# Reshaping a minibinder against an archaeal acetate–CoA ligase

The surface we are looking at lies on the alpha subunit of an archaeal ADP-forming acetate–CoA ligase II. It consists of β-strands carrying hydrophobic side chains, flanked by loops and helical segments and dotted with charges. A 64-residue minibinder covers it with its second and third helices. Every structure and outcome here comes from computation, and no affinity has been measured.

Here is the target: MNVAVIGASADRKKYGNKAVRAWIAAGHSVYPVNPKENEIEGIRCYKSISEIPVNVDVATLYLPPSAAVLALDQIAEKKVGLVYVNPGVESPELSAKGKTLKLRLINACSILAAGQDPEKL

And here is the starting binder: MSLEEEAKKELEEALKKAKNKSEGLREFGLIFNKYWKKFKEEGKSEEFADLFMEYTYKLYDEVQ

The two are predicted to dock like this:
């Protein structure tokens, strides 16, 4: 799959970095998104979801709740098939907007959903 | 057996055996990785996303 990690991090202690490594380890094509980074884990990092040059099958959010709400517009425009809302990203506003945009939001840890163990990353 | 029936059977078995949410979700992730290309090649990516969401919510409702 083509997987966007939105709110990816260059800090290997953060879940936004562990998620990049997890989805690579699961055998997927990973597209980190962070407007402040050019590269993460040896992979080109994109300024926005819209700049990813391929369709995106899965997006995983590692953003503060308010930033996640704003990101949903670009996610919907990109026609992302499935969106993981990781612990700490959830809000009633996010859920309501996801329904309005007809997005498939799953409130779950995307590292586990990749079949990976967060403790081993 | 259809692709949907195969994937659903594996998800049901994993749900039944799950000892906790984390273990169950990781097993669902392995099943997702096994099937997603096959569903995509048949033009059924949306049906697979719906199936995976359904079972993830079942896991969270039924397993501690």
């Amino acid at each position: 799959m083509n997987v966007a990690v939105i709110g990816a991090s260059a800090d290997r202690k953060k879940y936004g970095n562990k998620a990049v490594r997890a989805w690579i380890a699961a055998g997927h094509s990973v597209y980190p998104v962070n407007p402040k980074e050019n590269e993460i884990e040896g992979i080109r990092c994109y300024k926005s979801i819209s700049e990813i040059p391929v369709n995106v099958d899965v997006a995983t959010l590692y953003l503060p709740p308010s930033a996640a709400v704003l990101a949903l517009d670009q996610i919907a425009e990109k026609k992302v098939g499935l969106v993981y809302v990781n612990p700490g990203v959830e809000s009633p506003e996010l859920s309501a907007k996801g329904k309005t945009l007809k997005l498939r939001l799953i409130n779950a840890c995307s590292i586990l959903a990749a079949g990976q163990d967060p403790e081993k990353l | 057996m259809s692709l949907e029936e195969e994937a659903k059977k594996e998800l049901e078995e994993a749900l039944k055996k799950a000892k906790n949410k984390s273990e169950g979700l990781r097993e669902f992730g392995l099943i997702f990785n096994k099937y997603w290309k096959k569903f995509k090649e048949e033009g059924k990516s949306e049906e697979f996303a719906d199936l995976f969401m359904e079972y993830t919510y079942k896991l969270y409702d039924e397993v501690q």

The binder's second helix runs from the target's Leu112 and Gly115 across to His28, Met1 and Asp57. Its third helix lies over the strands bearing Tyr84, Arg104 and Ile106. We compare each variant with the current lead, which at first is this starting design.

## Tyrosine in place of Trp36, asparagine in place of Lys40

We begin on the binder's second helix, where Trp36 rests against the target's Met1 and His28, and Lys40 forms a salt bridge with the target's Asp57. With both replaced, the binder is far less likely to bind, by the model, and we keep the starting design.

No reliable placement emerges. A smaller ring and a missing positive charge could each matter, and this variant cannot separate them.

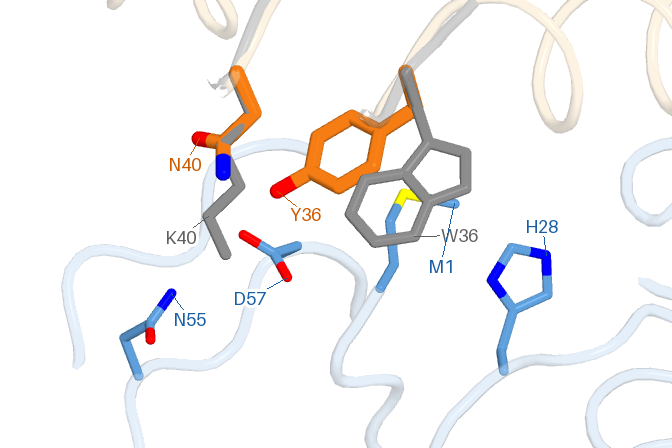
Tyrosine at 36 and asparagine at 40 are overlaid on the earlier pose near the target's Met1, His28, Asn55 and Asp57, with old side chains gray, new ones orange and target residues blue. Only one of the repeated predictions is pictured each time, with dashes for its possible hydrogen bonds; some don't hold up in repeat predictions, and the text doesn't count them.

## Isoleucine in place of Ala49

On the third helix, Ala49 only grazes the target's Gly81 and Arg104. With isoleucine here, predicted affinity rises, and this variant becomes the current lead.

Ile49 settles against the target's Gly81 and Leu82, probably covering hydrophobic surface that a methyl group cannot reach. Meanwhile, the binder's Trp36 trades its contact with His28 for one with Asp57.

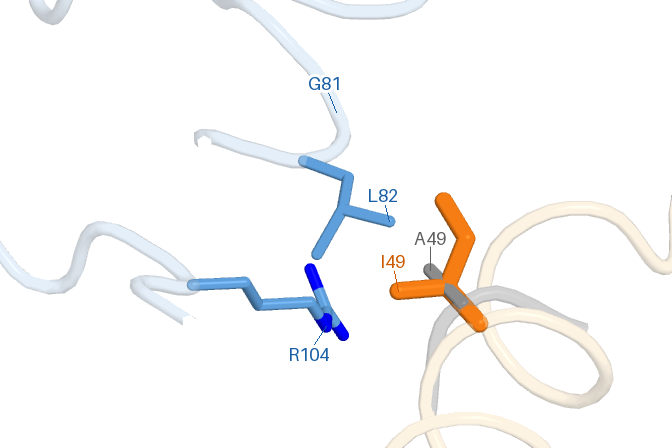
Isoleucine replaces Ala49 beside the target's Gly81, Leu82 and Arg104.

## Aspartate in place of Met53

One turn along, the binder's Met53 lies on the target's Leu82 and Arg104. Aspartate is predicted to be strongly deleterious, so methionine stays.

The model cannot position this binder with confidence. A nearby arginine might seem a good partner, but a short carboxylate probably loses the hydrophobic contact and pays heavily to shed its water beside a leucine.

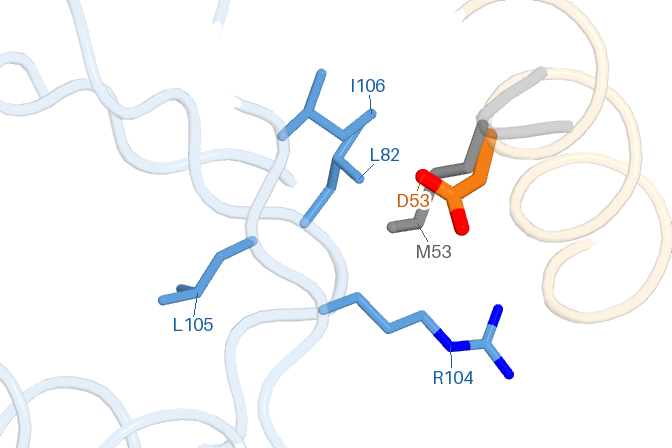
Aspartate replaces Met53 near the target's Leu82, Arg104, Leu105 and Ile106.

## Phenylalanine in place of Trp36, aspartate in place of Glu46

The binder's Trp36 now touches the target's Met1 and Asp57, while its Glu46 pairs with the target's Arg104. When both are shortened, the modelled interface improves, and we carry both substitutions forward.

Phe36 keeps the same partners. Asp46 preserves the salt bridge and also nestles against Arg104, and the binder's Asn33 gains packing with the target's His28. The smaller side chains may allow a closer fit, though neither can take the credit alone.

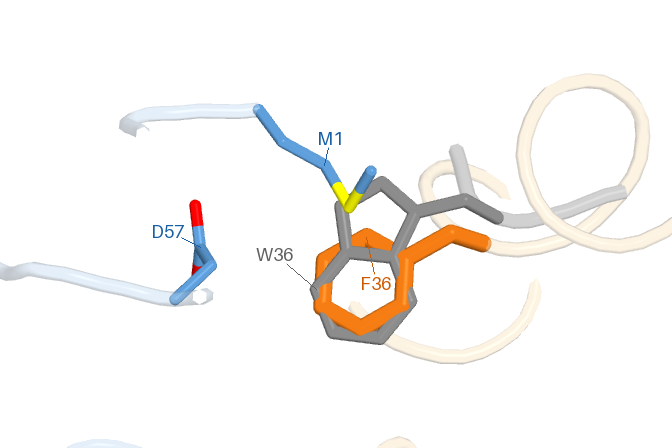
Phenylalanine replaces Trp36 next to the target's Met1 and Asp57.

## Isoleucine in place of Tyr60

Near the binder's C-terminus, Tyr60 makes a hydrogen bond to the backbone of the target's Asn107. Predicted affinity is lower with isoleucine, and the current lead stands.

Ile60 merely brushes Asn107, and the binder's Phe52 loses contact with the target's Tyr84. Without tyrosine's reach and hydroxyl, this end of the helix seems less well anchored.

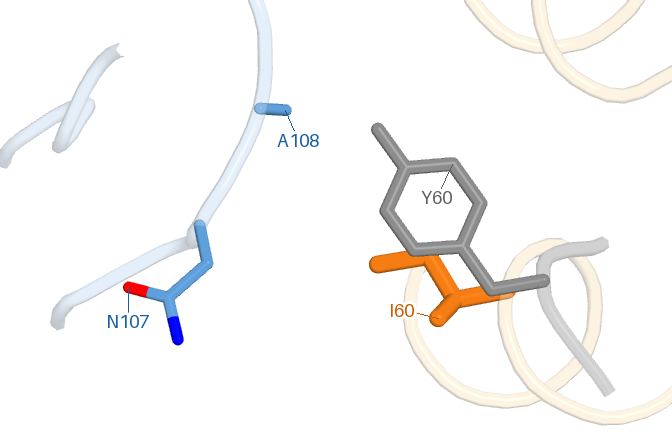
Isoleucine replaces Tyr60 near the target's Asn107 and Ala108.

## Tyrosine in place of Asp50

The binder's Asp50, like Asp46, forms a salt bridge with the target's Arg104. Putting tyrosine there makes predicted affinity fall sharply, so we retain the aspartate.

There is no trustworthy pose to inspect. Aromatic rings can stack on arginine, but here that apparently cannot make up for the lost charge and added bulk.

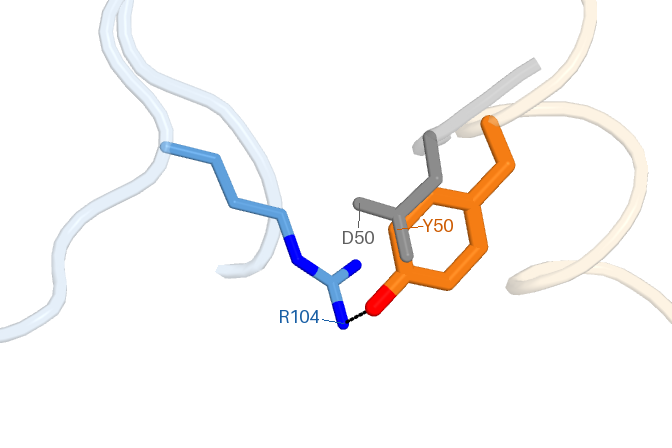
Tyrosine replaces Asp50 beside the target's Arg104.

## Tyrosine in place of Asn33

Back on the second helix, Asn33 sits against the target's His28 and hydrogen-bonds to it. With tyrosine, the modelled interface deteriorates badly, and the substitution is dropped.

The binder finds no convincing position. Tyrosine can also make hydrogen bonds, but its hydroxyl lies much farther from the helix, and this spot probably suits a compact polar group.

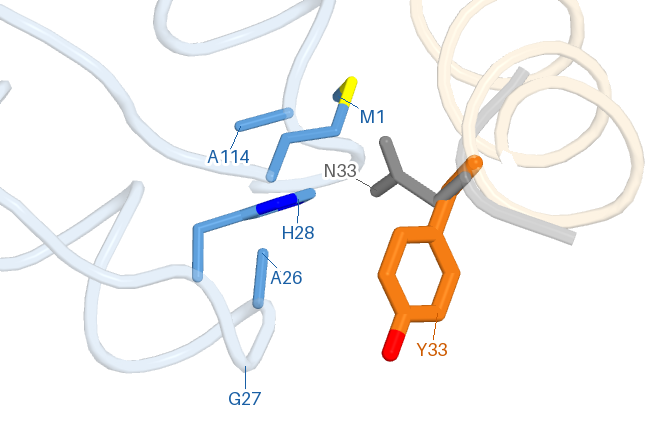
Tyrosine replaces Asn33 among the target's Met1, Ala26, Gly27, His28 and Ala114.

## Phenylalanine in place of Arg26

The binder's Arg26 lies along the target's Gly115 and Gln116, donating a hydrogen bond to the Gly115 backbone. By the model, the phenylalanine variant is much less likely to bind, and the current lead is unchanged.

Its placement is uncertain. A rigid, nonpolar ring offers neither a donor nor a charge, which likely makes it a poor match for this polar loop.

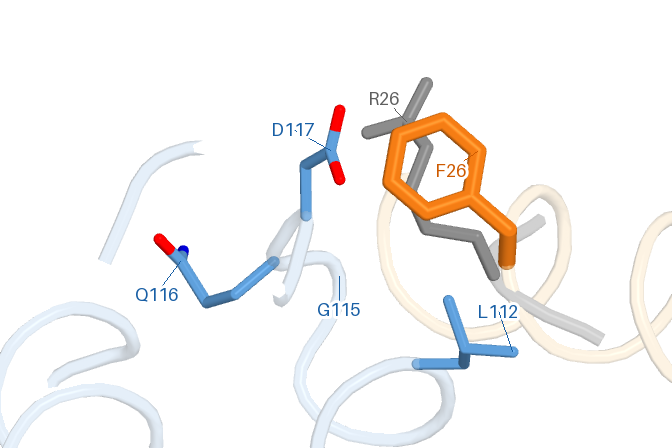
Phenylalanine replaces Arg26 near the target's Leu112, Gly115, Gln116 and Asp117.

## Lysine in place of Gly29, methionine in place of Phe36

The binder's Gly29 makes only glancing contact with the target's Ala113 and Gly115, while Phe36 leans on the target's Met1 and Asp57. Together, these substitutions are predicted to be highly deleterious, and neither is kept.

No dependable complex results. Glycine may let the helix approach closely, leaving no room for lysine, but losing the ring at 36 could also be responsible.

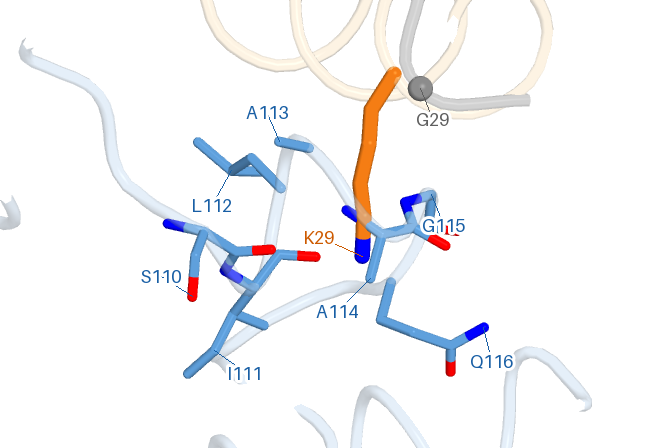
Lysine replacing Gly29 is overlaid on the earlier pose, beside the target's stretch from Ser110 to Gln116.

## Methionine in place of Lys40

Now we change only the binder's Lys40, the salt-bridge partner of the target's Asp57. Predicted affinity drops steeply, and lysine remains.

The model settles on no clear arrangement. Methionine is similarly long and flexible, so the missing charge is the likely cause. That loss might also suffice to explain the earlier variant with asparagine here.

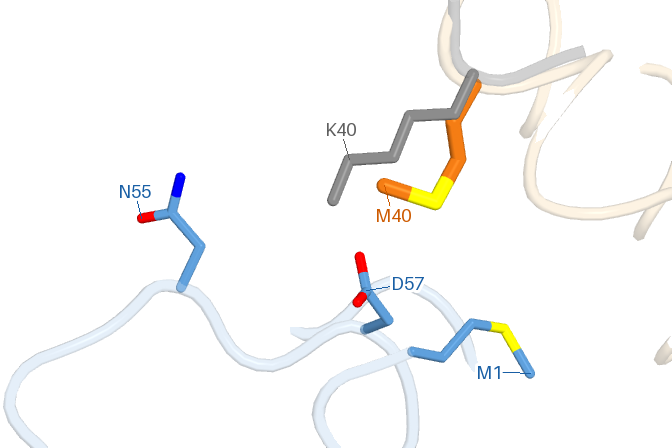
Methionine replaces Lys40 near the target's Met1, Asn55 and Asp57.

## Arginine in place of Leu25, methionine in place of Phe32, tyrosine in place of Phe36

These binder positions form a hydrophobic stripe: Leu25 meets the target's Leu112 and Ala113, Phe32 meets Met1, and Phe36 meets Met1 and Asp57. The combination leaves predicted affinity far lower, and we stay with the current lead.

The variant has no well-defined pose. Pressing arginine against nonpolar surface is a plausible cause, although either aromatic substitution may contribute.

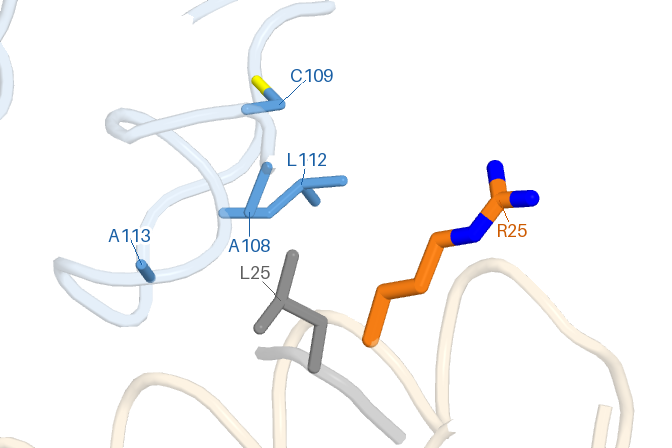
Arginine replacing Leu25 is overlaid on the earlier pose near the target's Ala108, Cys109, Leu112 and Ala113.

## Tyrosine in place of Phe52

The binder's Phe52 rests on the target's Leu82 and Tyr84. Adding a hydroxyl is predicted to be beneficial, giving us a new current lead.

Tyr52 keeps that packing and gains a hydrogen bond to Tyr84. The benefit probably comes from placing a polar group where a partner is available, without giving up the ring.

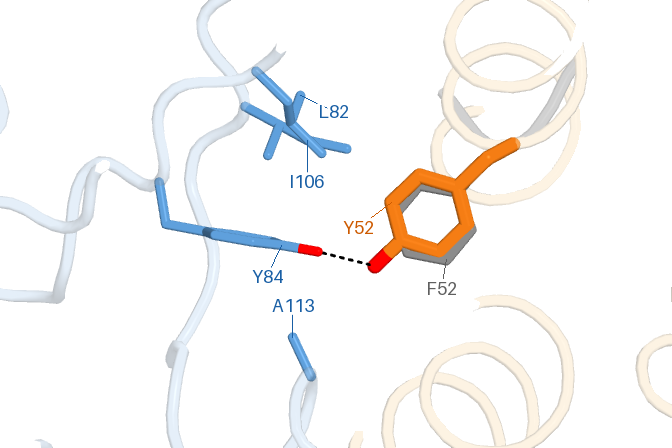
Tyrosine replaces Phe52 among the target's Leu82, Tyr84, Ile106 and Ala113.

## Arginine in place of Ser22, lysine in place of Arg26, isoleucine in place of Met53

The binder's Ser22 scarcely reaches the target's Leu112. Arg26 touches Gly115 and hydrogen-bonds to its backbone, and Met53 now covers the target's Leu82, Arg104 and Ile106. With all three replaced, predicted affinity is much higher, and this becomes the current lead.

Arg22 lies across Leu112 and forms salt bridges with the target's Asp117 and Glu119. Lys26 contacts Leu112 and Gly115 and also pairs with Asp117, while Ile53 keeps methionine's partners. Elsewhere, the binder's Tyr52 reaches Ile106 and its Tyr57 bonds to the Asn107 backbone, although Leu30 leaves Gly115 and Asn33 loses a backbone bond to the target's Ala26.

Engaging the acidic patch is an attractive explanation, but no variant isolates any of these substitutions.

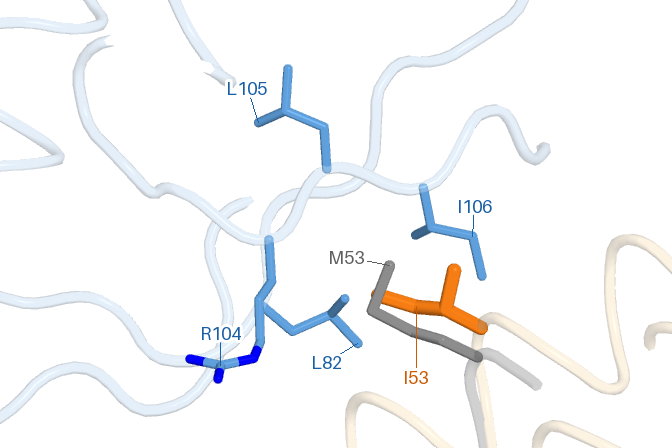
Isoleucine replaces Met53 beside the target's Leu82, Arg104, Leu105 and Ile106.

## Arginine in place of Ile49

We return to the binder's Ile49, now seated against the target's Gly81, Leu82 and Arg104. Arginine is predicted to be roughly neutral, so isoleucine stays.

The pose, however, shifts. Arg49 contacts the target's Met1 and forms a salt bridge with Asp57. The binder's Asn33 bonds to the backbone of the target's Ala114 and Gly115, and Leu30 regains Gly115. In exchange, Arg22 loses its salt bridges and Leu25 leaves the target's Ala108. Gains and losses appear to cancel.

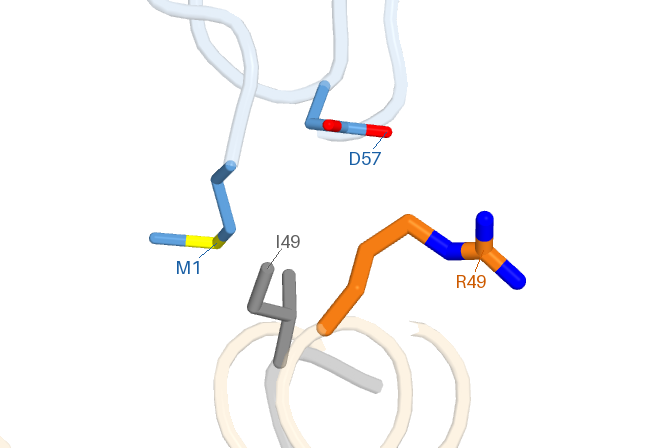
Arginine replaces Ile49 near the target's Met1 and Asp57, with the old binder overlaid on the new pose.

## Histidine in place of Lys26, methionine in place of Asn33

The binder's Lys26 touches the target's Leu112 and Gly115 and pairs with Asp117, while Asn33 sits against His28 and hydrogen-bonds to it. The modelled interface deteriorates greatly with these substitutions, and we keep neither.

His26 still touches Gly115 and bonds to its backbone, but the salt bridge and the Leu112 contact are gone. Met33 meets His28 without a hydrogen bond. Either position, or both, could account for the decline.

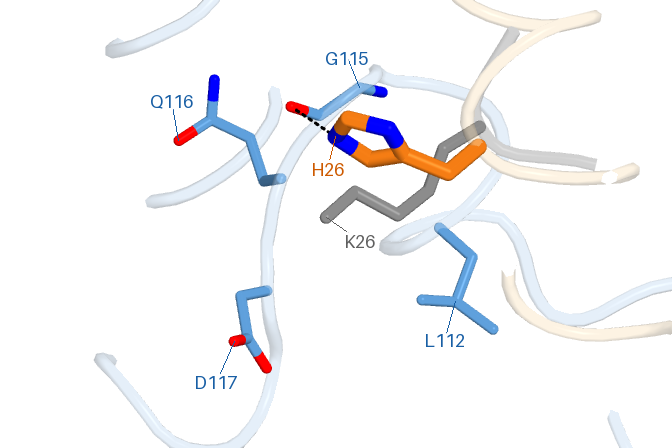
Histidine replaces Lys26 near the target's Leu112, Gly115, Gln116 and Asp117.

## Tyrosine in place of Phe32, tryptophan in place of Ile49

The binder's Phe32 contacts the target's Met1 and Leu82, and Ile49 meets that same leucine along with Gly81 and Arg104. Enlarging both makes binding far less likely, by the model, and the current lead holds.

No credible pose is found. A rigid indole may crowd a site that flexible arginine can reach out of, or the new hydroxyl at 32 may lack a partner.

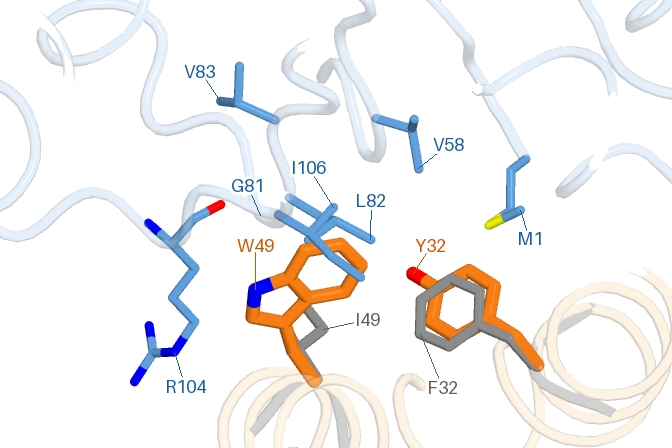
Tryptophan at 49 and tyrosine at 32 are overlaid on the earlier pose among the target's Met1, Val58, Gly81, Leu82, Val83, Arg104 and Ile106.

## The resulting design and its interface

The best design overall carries Arg22, Lys26, Phe36, Asp46, Ile49, Tyr52 and Ile53. Its interface is modelled with confidence, and its predicted affinity is far higher than the starting binder's.

Its sequence is: MSLEEEAKKELEEALKKAKNKREGLKEFGLIFNKYFKKFKEEGKSDEFIDLYIEYTYKLYDEVQ

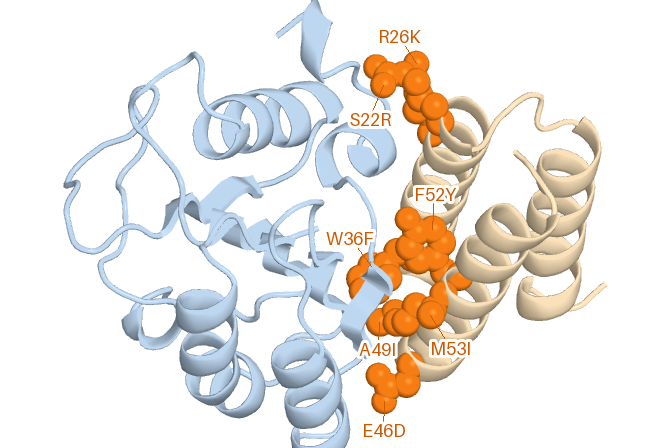
The final complex shows the target in pale blue and the binder in pale orange, with side chains that differ from the start as orange spheres.

So what does this target want? The predictions favor a hydrophobic center, with binder Ile49 and Ile53 around the target's Leu82, and Tyr52 both packing there and hydrogen-bonding to Tyr84. The binder's Phe32 and Phe36 cover the target's Met1, and Leu25 covers Leu112, although these positions were changed only in combinations.

Around that center, the predictions favor complementary charges: binder Lys40 facing the target's Asp57, aspartates at 46 and 50 facing Arg104, and long basic side chains at 22 and 26 facing the Asp117 and Glu119 patch. The evidence is most direct for positions 40 and 50. They also favor a compact polar residue at 33 for the target's His28, and tyrosine at 60 for the Asn107 backbone.

They argue against removing the charge at 40 or 50, putting an acid at 53, or introducing aromatic rings at 26 or 33. More tentatively, they discourage a charge at 25, a long side chain at 29 and a bulky ring at 49.